User: The target is a DUF4268 domain-containing protein from Bacteroidota: MYGKAEAAQLRQAFWTTFGQYMAPVPSAEGETINWINYRTGLKHVQLRMRTEGRRATIGLELVHPDADIRALHFEQLQALSNMLPPVPGQSWDWQPDAEENGQPMSRVQQQLDGVSPLNREDWPALISFFKPRLLALDEFWSQARYPLEDLM

The starting minibinder is: MSKKFIEVTAKFKGESKTFKIPLEDIDDLEKIKINNKEYTQKLLFVKIQDVEIPALLYVDEEEKKVAKVLYVGINLKPGEKLEVKAKLIEE

How does it sit on the target?

Model: Every structure and outcome here is a computed prediction, with no experiment behind it. The binder lays its strands across the target's helices. Binder L29, L43, F45, P54 and L56 cover a patch around target Y21, W123 and P124, while binder E30 and E52 form salt bridges with target K131 and R120, respectively. Binder residues 70 to 74 run past target Q20, T16 and A13.

User: Binder F45 rests against target R120 and W123. Is predicted binding lower or higher after F45->D?

Model: Much lower. The variant has no reliable placement, probably because a short, charged aspartate cannot replace the ring against target W123.

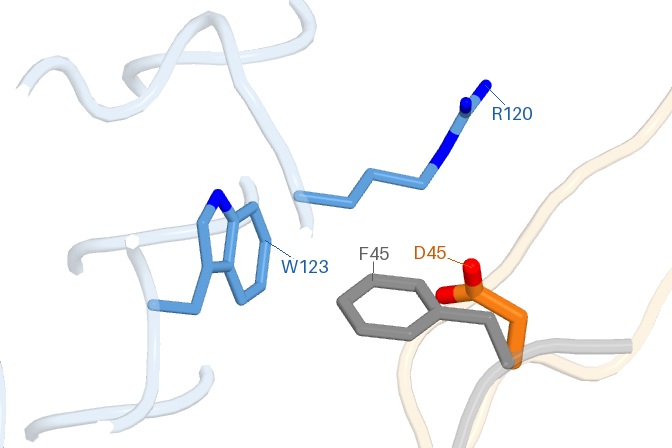
F45->D is overlaid on the earlier pose near target R120 and W123, with the old side chain gray, the new one orange and target residues blue. Here and below, any dashes link polar atoms that lie close in one sampled model; the text goes by what most predictions agree on, which may be fewer bonds.

User: Binder L70 touches target Q20. Could L70->N boost modelled binding?

Model: Yes, it likely does. N70 still touches target Q20, and an amide may suit that polar neighbor better. Binder N75 gains a backbone hydrogen bond to target Q9, while binder E30 loses its bond to target Y21. This variant becomes the parent sequence, on which further changes build.

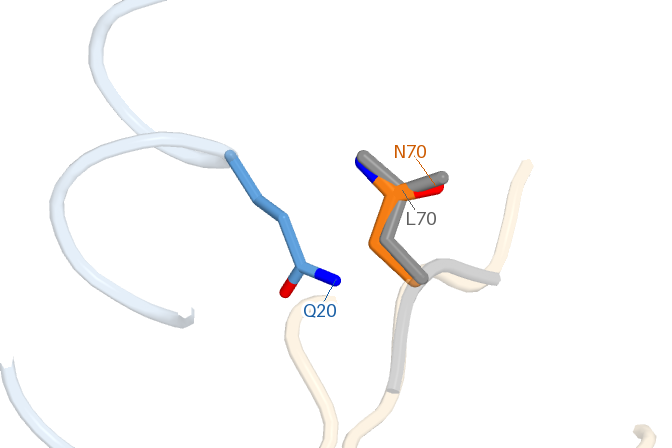
L70->N is shown beside target Q20.

User: Binder K31 has no lasting target contact, and E52 pairs with target R120. What does K31->Y/E52->H do to predicted affinity?

Model: It lowers it sharply, leaving no dependable pose. Losing the salt bridge is a plausible cause, though the two changes cannot be separated.

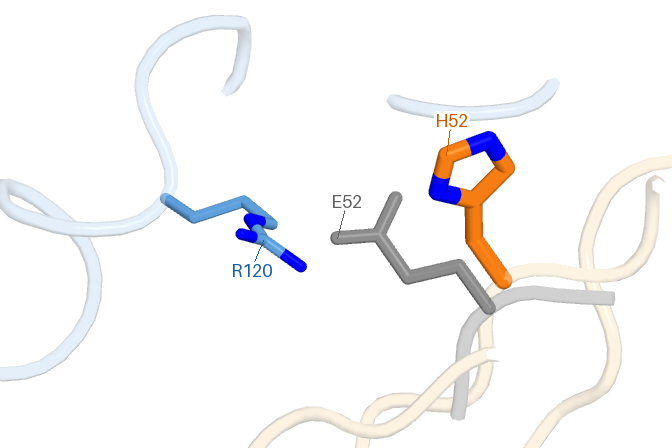
E52->H is shown beside target R120.

User: Binder E30 pairs with target K131, and the backbone of binder Y71 bonds to target Q20. If the parent sequence acquires E30->N/Y71->F, which way is binding expected to move?

Model: Far downward, with no convincing arrangement. Asparagine may be too short to hold target K131 without a charge, but the lost tyrosine hydroxyl could also matter.

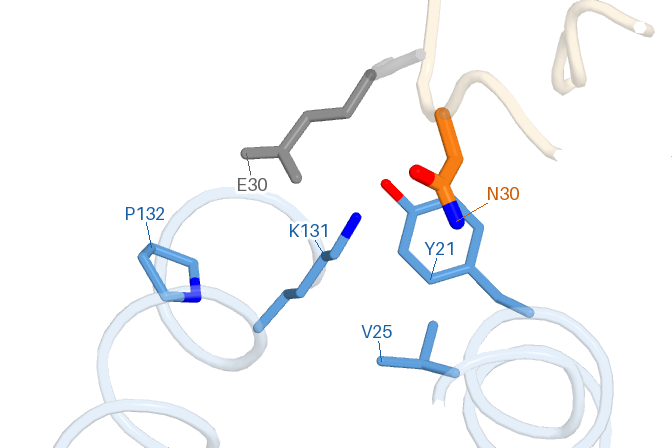
E30->N is shown with target Y21, V25, K131 and P132.

User: Is computed binding lower or higher after E30->Q, which also gives up the salt bridge to target K131?

Model: Essentially the same. Q30 hydrogen-bonds to target K131 and the backbone of target Y21, which may compensate. Binder L29 and L43 lose touch with target I127 and P124, respectively. The parent sequence keeps E30.

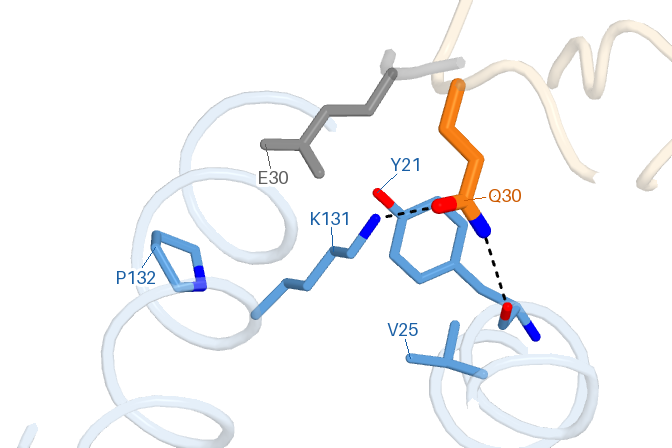
E30->Q is shown with target Y21, V25, K131 and P132.

User: Could E52->P/Y71->Q, replacing the partners of target R120 and Q20, boost predicted binding?

Model: No, it likely reduces it greatly, and no clear pose emerges. Proline removes the salt bridge and may distort the strand, although Y71->Q may share the blame.

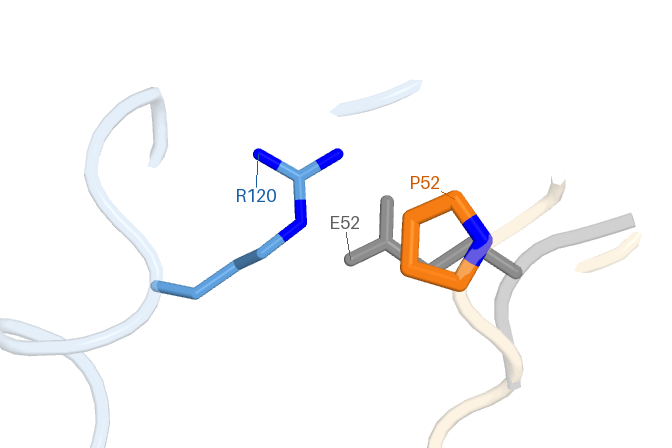
E52->P is overlaid on the earlier pose near target R120.

User: Binder L29 nestles among target Y21, P124 and I127. What does L29->I do to modelled affinity?

Model: It lowers it substantially. I29 touches the same residues, and binder E30 regains its bond to target Y21, so the contacts do not explain the drop.

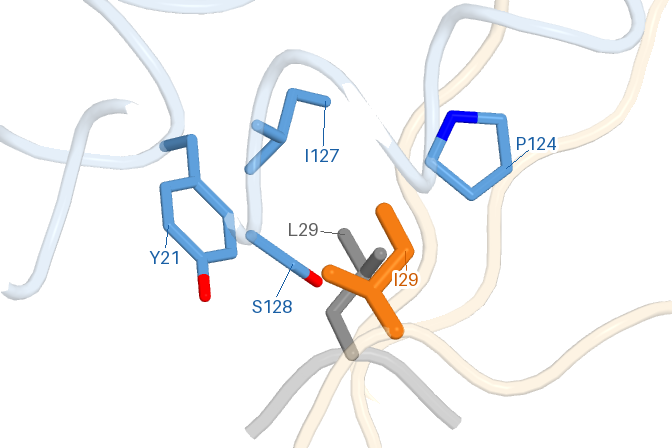
L29->I is shown with target Y21, P124, I127 and S128.

User: Binder P54 lies against target W123. Where would P54->I move predicted binding?

Model: Steeply downward. I54 still meets target W123, and binder I74 gains contact with target Q9. The contacts offer no explanation, though proline's compact ring may suit the strand's local shape.

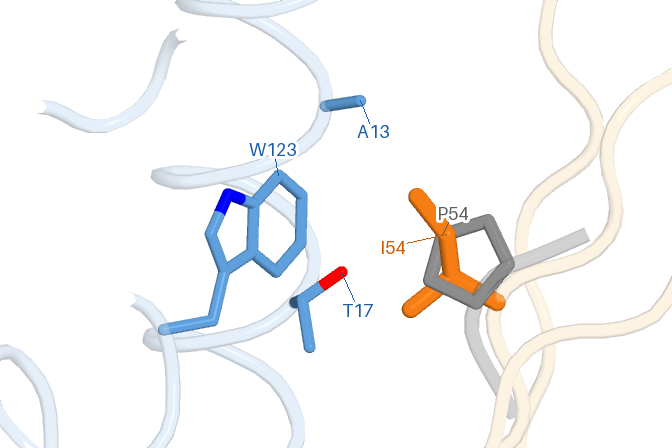
P54->I is shown with target A13, T17 and W123.

User: Binder K31 makes no persistent contact. Is expected binding lower or higher after K31->L?

Model: Lower. L31 also stays off the target. Binder E30 gains packing and a hydrogen bond with target Y21, while binder Q41 loses its bond to that residue's backbone, suggesting an indirect effect.

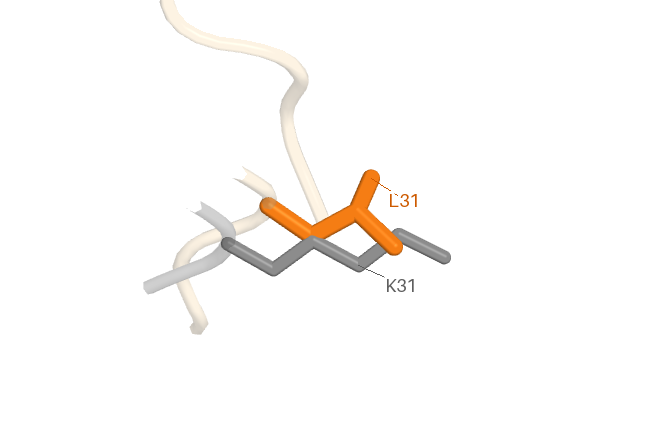
K31->L is shown with no target residue close enough to draw.

User: Binder Q41 touches target Y21 and bonds to its backbone. Could Q41->R strengthen computed binding?

Model: Yes, it likely does, and R41 joins the parent sequence. It keeps those contacts and adds a hydrogen bond to the side chain of target Y21. That may outweigh the nearby positive charge of target K131 and the lost links from binder L29 to target I127 and binder Y58 to target Q20.

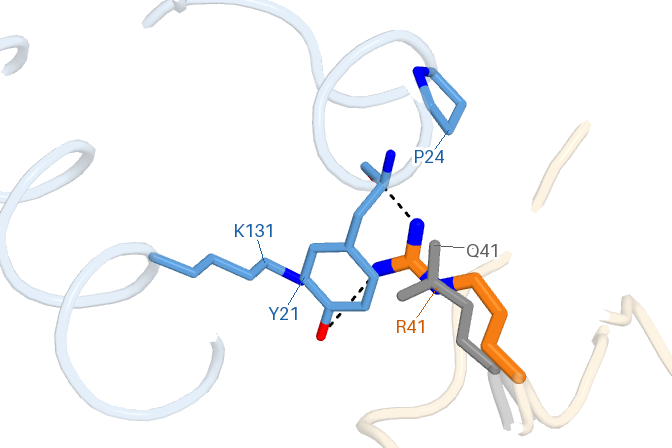
Q41->R is shown with target Y21, P24 and K131.

User: Binder E30 and E52 pair with target K131 and R120. What does E30->G/E52->K do to predicted affinity?

Model: It cuts it severely, and the binder's placement becomes uncertain. Both acids are gone, and lysine probably repels target R120.

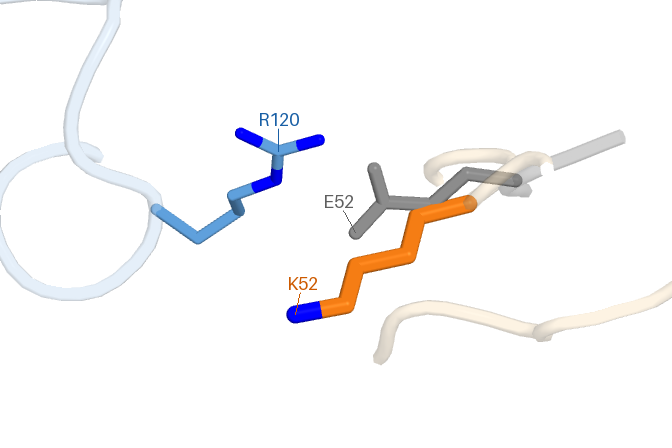
E52->K is overlaid on the earlier pose near target R120.

User: Binder Y58 only grazes target Q20, Y21 and P24, while I74, in a binder loop, touches target A13. Which way would Y58->L/I74->F shift modelled binding?

Model: Probably nowhere. L58 has no lasting contact, while F74 reaches target Y2, E6, Q9 and L10. Among other shifts, binder E30 bonds to target Y21 and binder I32 leaves target P24. Gains and losses may cancel, and neither change is kept.

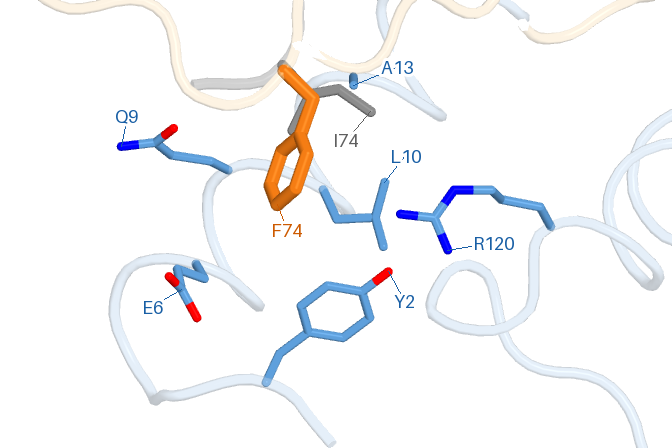
I74->F is shown with target Y2, E6, Q9, L10, A13 and R120.

User: Binder N35 sits in a loop without a regular target partner. Is predicted binding lower or higher after N35->K?

Model: Neither. K35 finds no partner either, which probably explains it, and the parent sequence keeps N35.

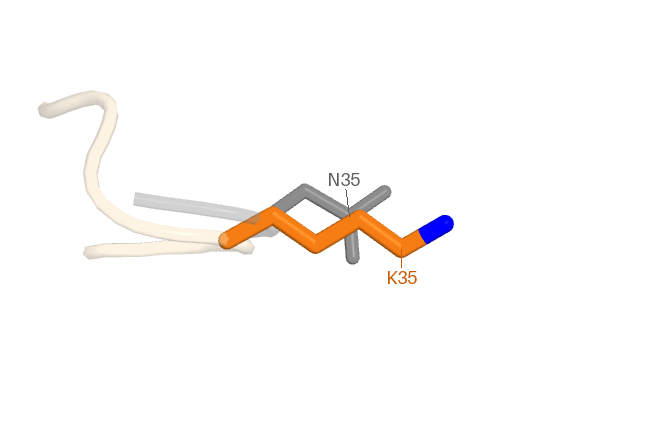
N35->K is shown with no target residue in drawing range.

User: Could F45->E, replacing the ring against target R120 and W123, improve expected binding?

Model: No, it likely weakens it greatly. The binder adopts a different pose, with E45 bonding to target Y21 and pairing with target K131. As with aspartate, an acid seems a poor substitute at the original site.

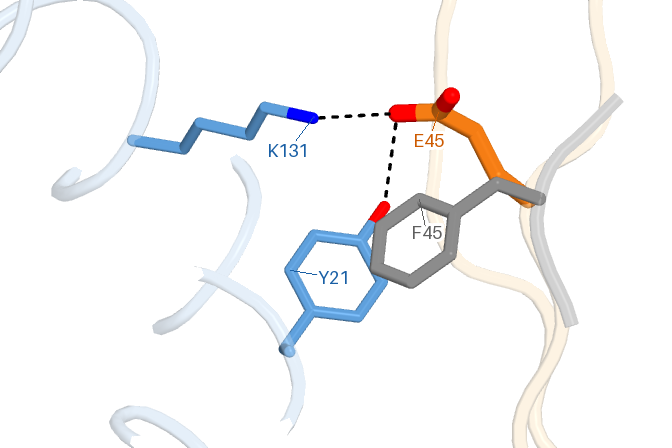
F45->E is shown near target Y21 and K131, with the old binder overlaid on the new pose.

User: Binder T18 has no stable target contact, and E30 pairs with target K131. What does T18->I/E30->D do to computed affinity?

Model: It raises it, and both changes enter the parent sequence. D30 keeps the salt bridge while adding packing and a hydrogen bond with target Y21, and I18 stays off the interface. The shorter acid may fit better, but neither change is tested alone.

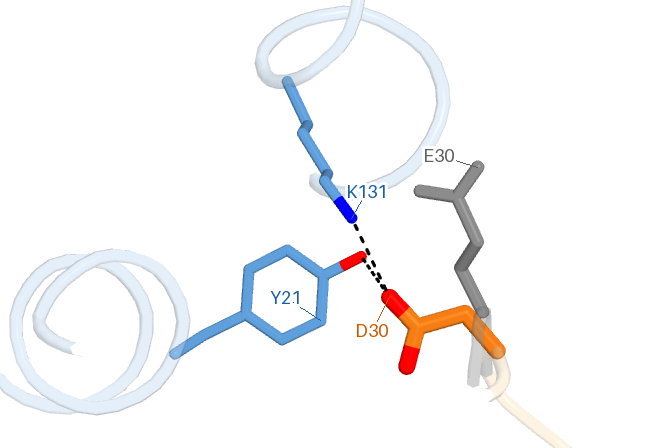
E30->D is shown with target Y21 and K131.

User: With binder D30 engaging target Y21 and K131, where would D30->Y take predicted binding?

Model: Far downward, with no trustworthy pose. The bulky, neutral ring gives up the salt bridge and may crowd the site.

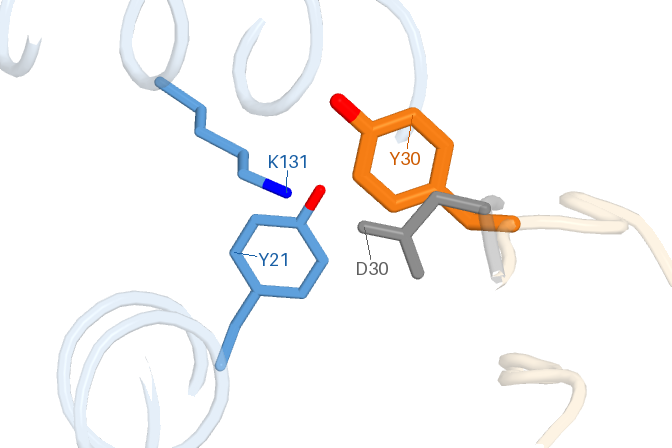
D30->Y is overlaid on the earlier pose near target Y21 and K131.

User: Binder R41 bonds to the backbone of target Y21, and F45 leans on target R120 and W123. Is modelled binding lower or higher after R41->F/F45->H?

Model: Much lower. Both new rings touch those same partners, but F41 lacks the hydrogen bond, and binder D30 loses target Y21. Binder L29 and Y58 regain their links to target I127 and Q20, apparently too little to compensate. Either change could be responsible.

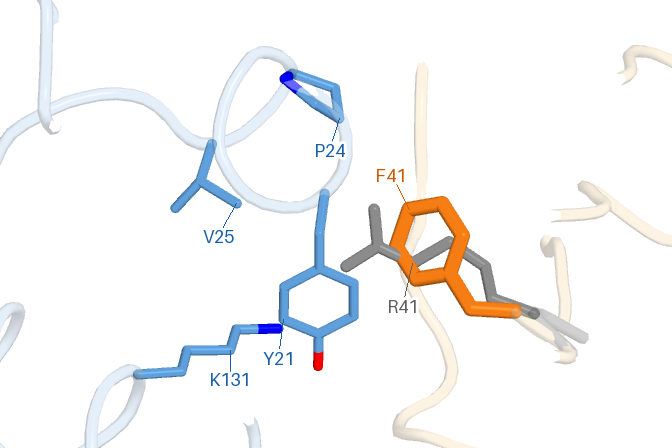
R41->F is shown with target Y21, P24, V25 and K131.

User: Binder D30 holds target Y21 and K131, while binder Y58 brushes target Q20 and P24. Could D30->I/Y58->F boost predicted binding?

Model: No, it likely reduces it sharply, and no settled pose appears. Isoleucine cannot make aspartate's polar contacts, a plausible cause, though Y58->F may contribute.

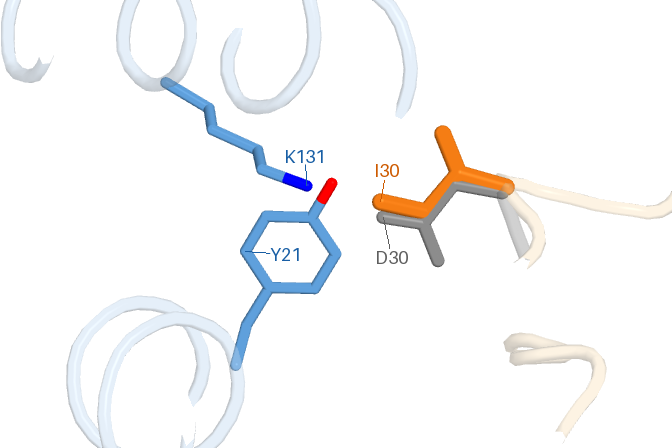
D30->I is overlaid on the earlier pose near target Y21 and K131.

User: Which design comes out best, and what does this target want?

Model: The best carries T18->I/E30->D/Q41->R/L70->N and is predicted to bind far better than the start: MSKKFIEVTAKFKGESKIFKIPLEDIDDLDKIKINNKEYTRKLLFVKIQDVEIPALLYVDEEEKKVAKVNYVGINLKPGEKLEVKAKLIEE

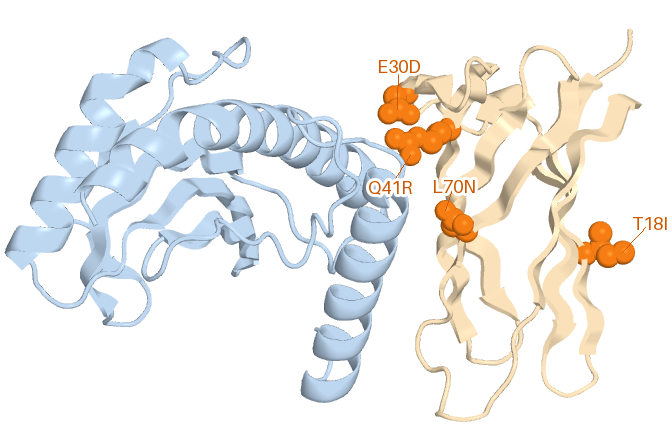
The final complex shows the target in pale blue and the binder in pale orange, with side chains that differ from the start as orange spheres.

The predictions favor a closely fitted nonpolar patch, with binder L29 against target Y21 and P124, and binder F45 and P54 against target W123. Around it they favor polar partners: arginine at binder position 41 for target Y21, asparagine at 70 for target Q20, and a side chain at 30 that can bond to target K131. Aspartate fills that role in the best design, and glutamine does about as well as glutamate. Binder E52 seems worth keeping opposite target R120, although it is only ever replaced alongside another change.

On the binder, the predictions disfavor acids at 45, a bulky ring at 30, leucine at 31, and isoleucine at 29 or 54, even though isoleucine touches the same target residues.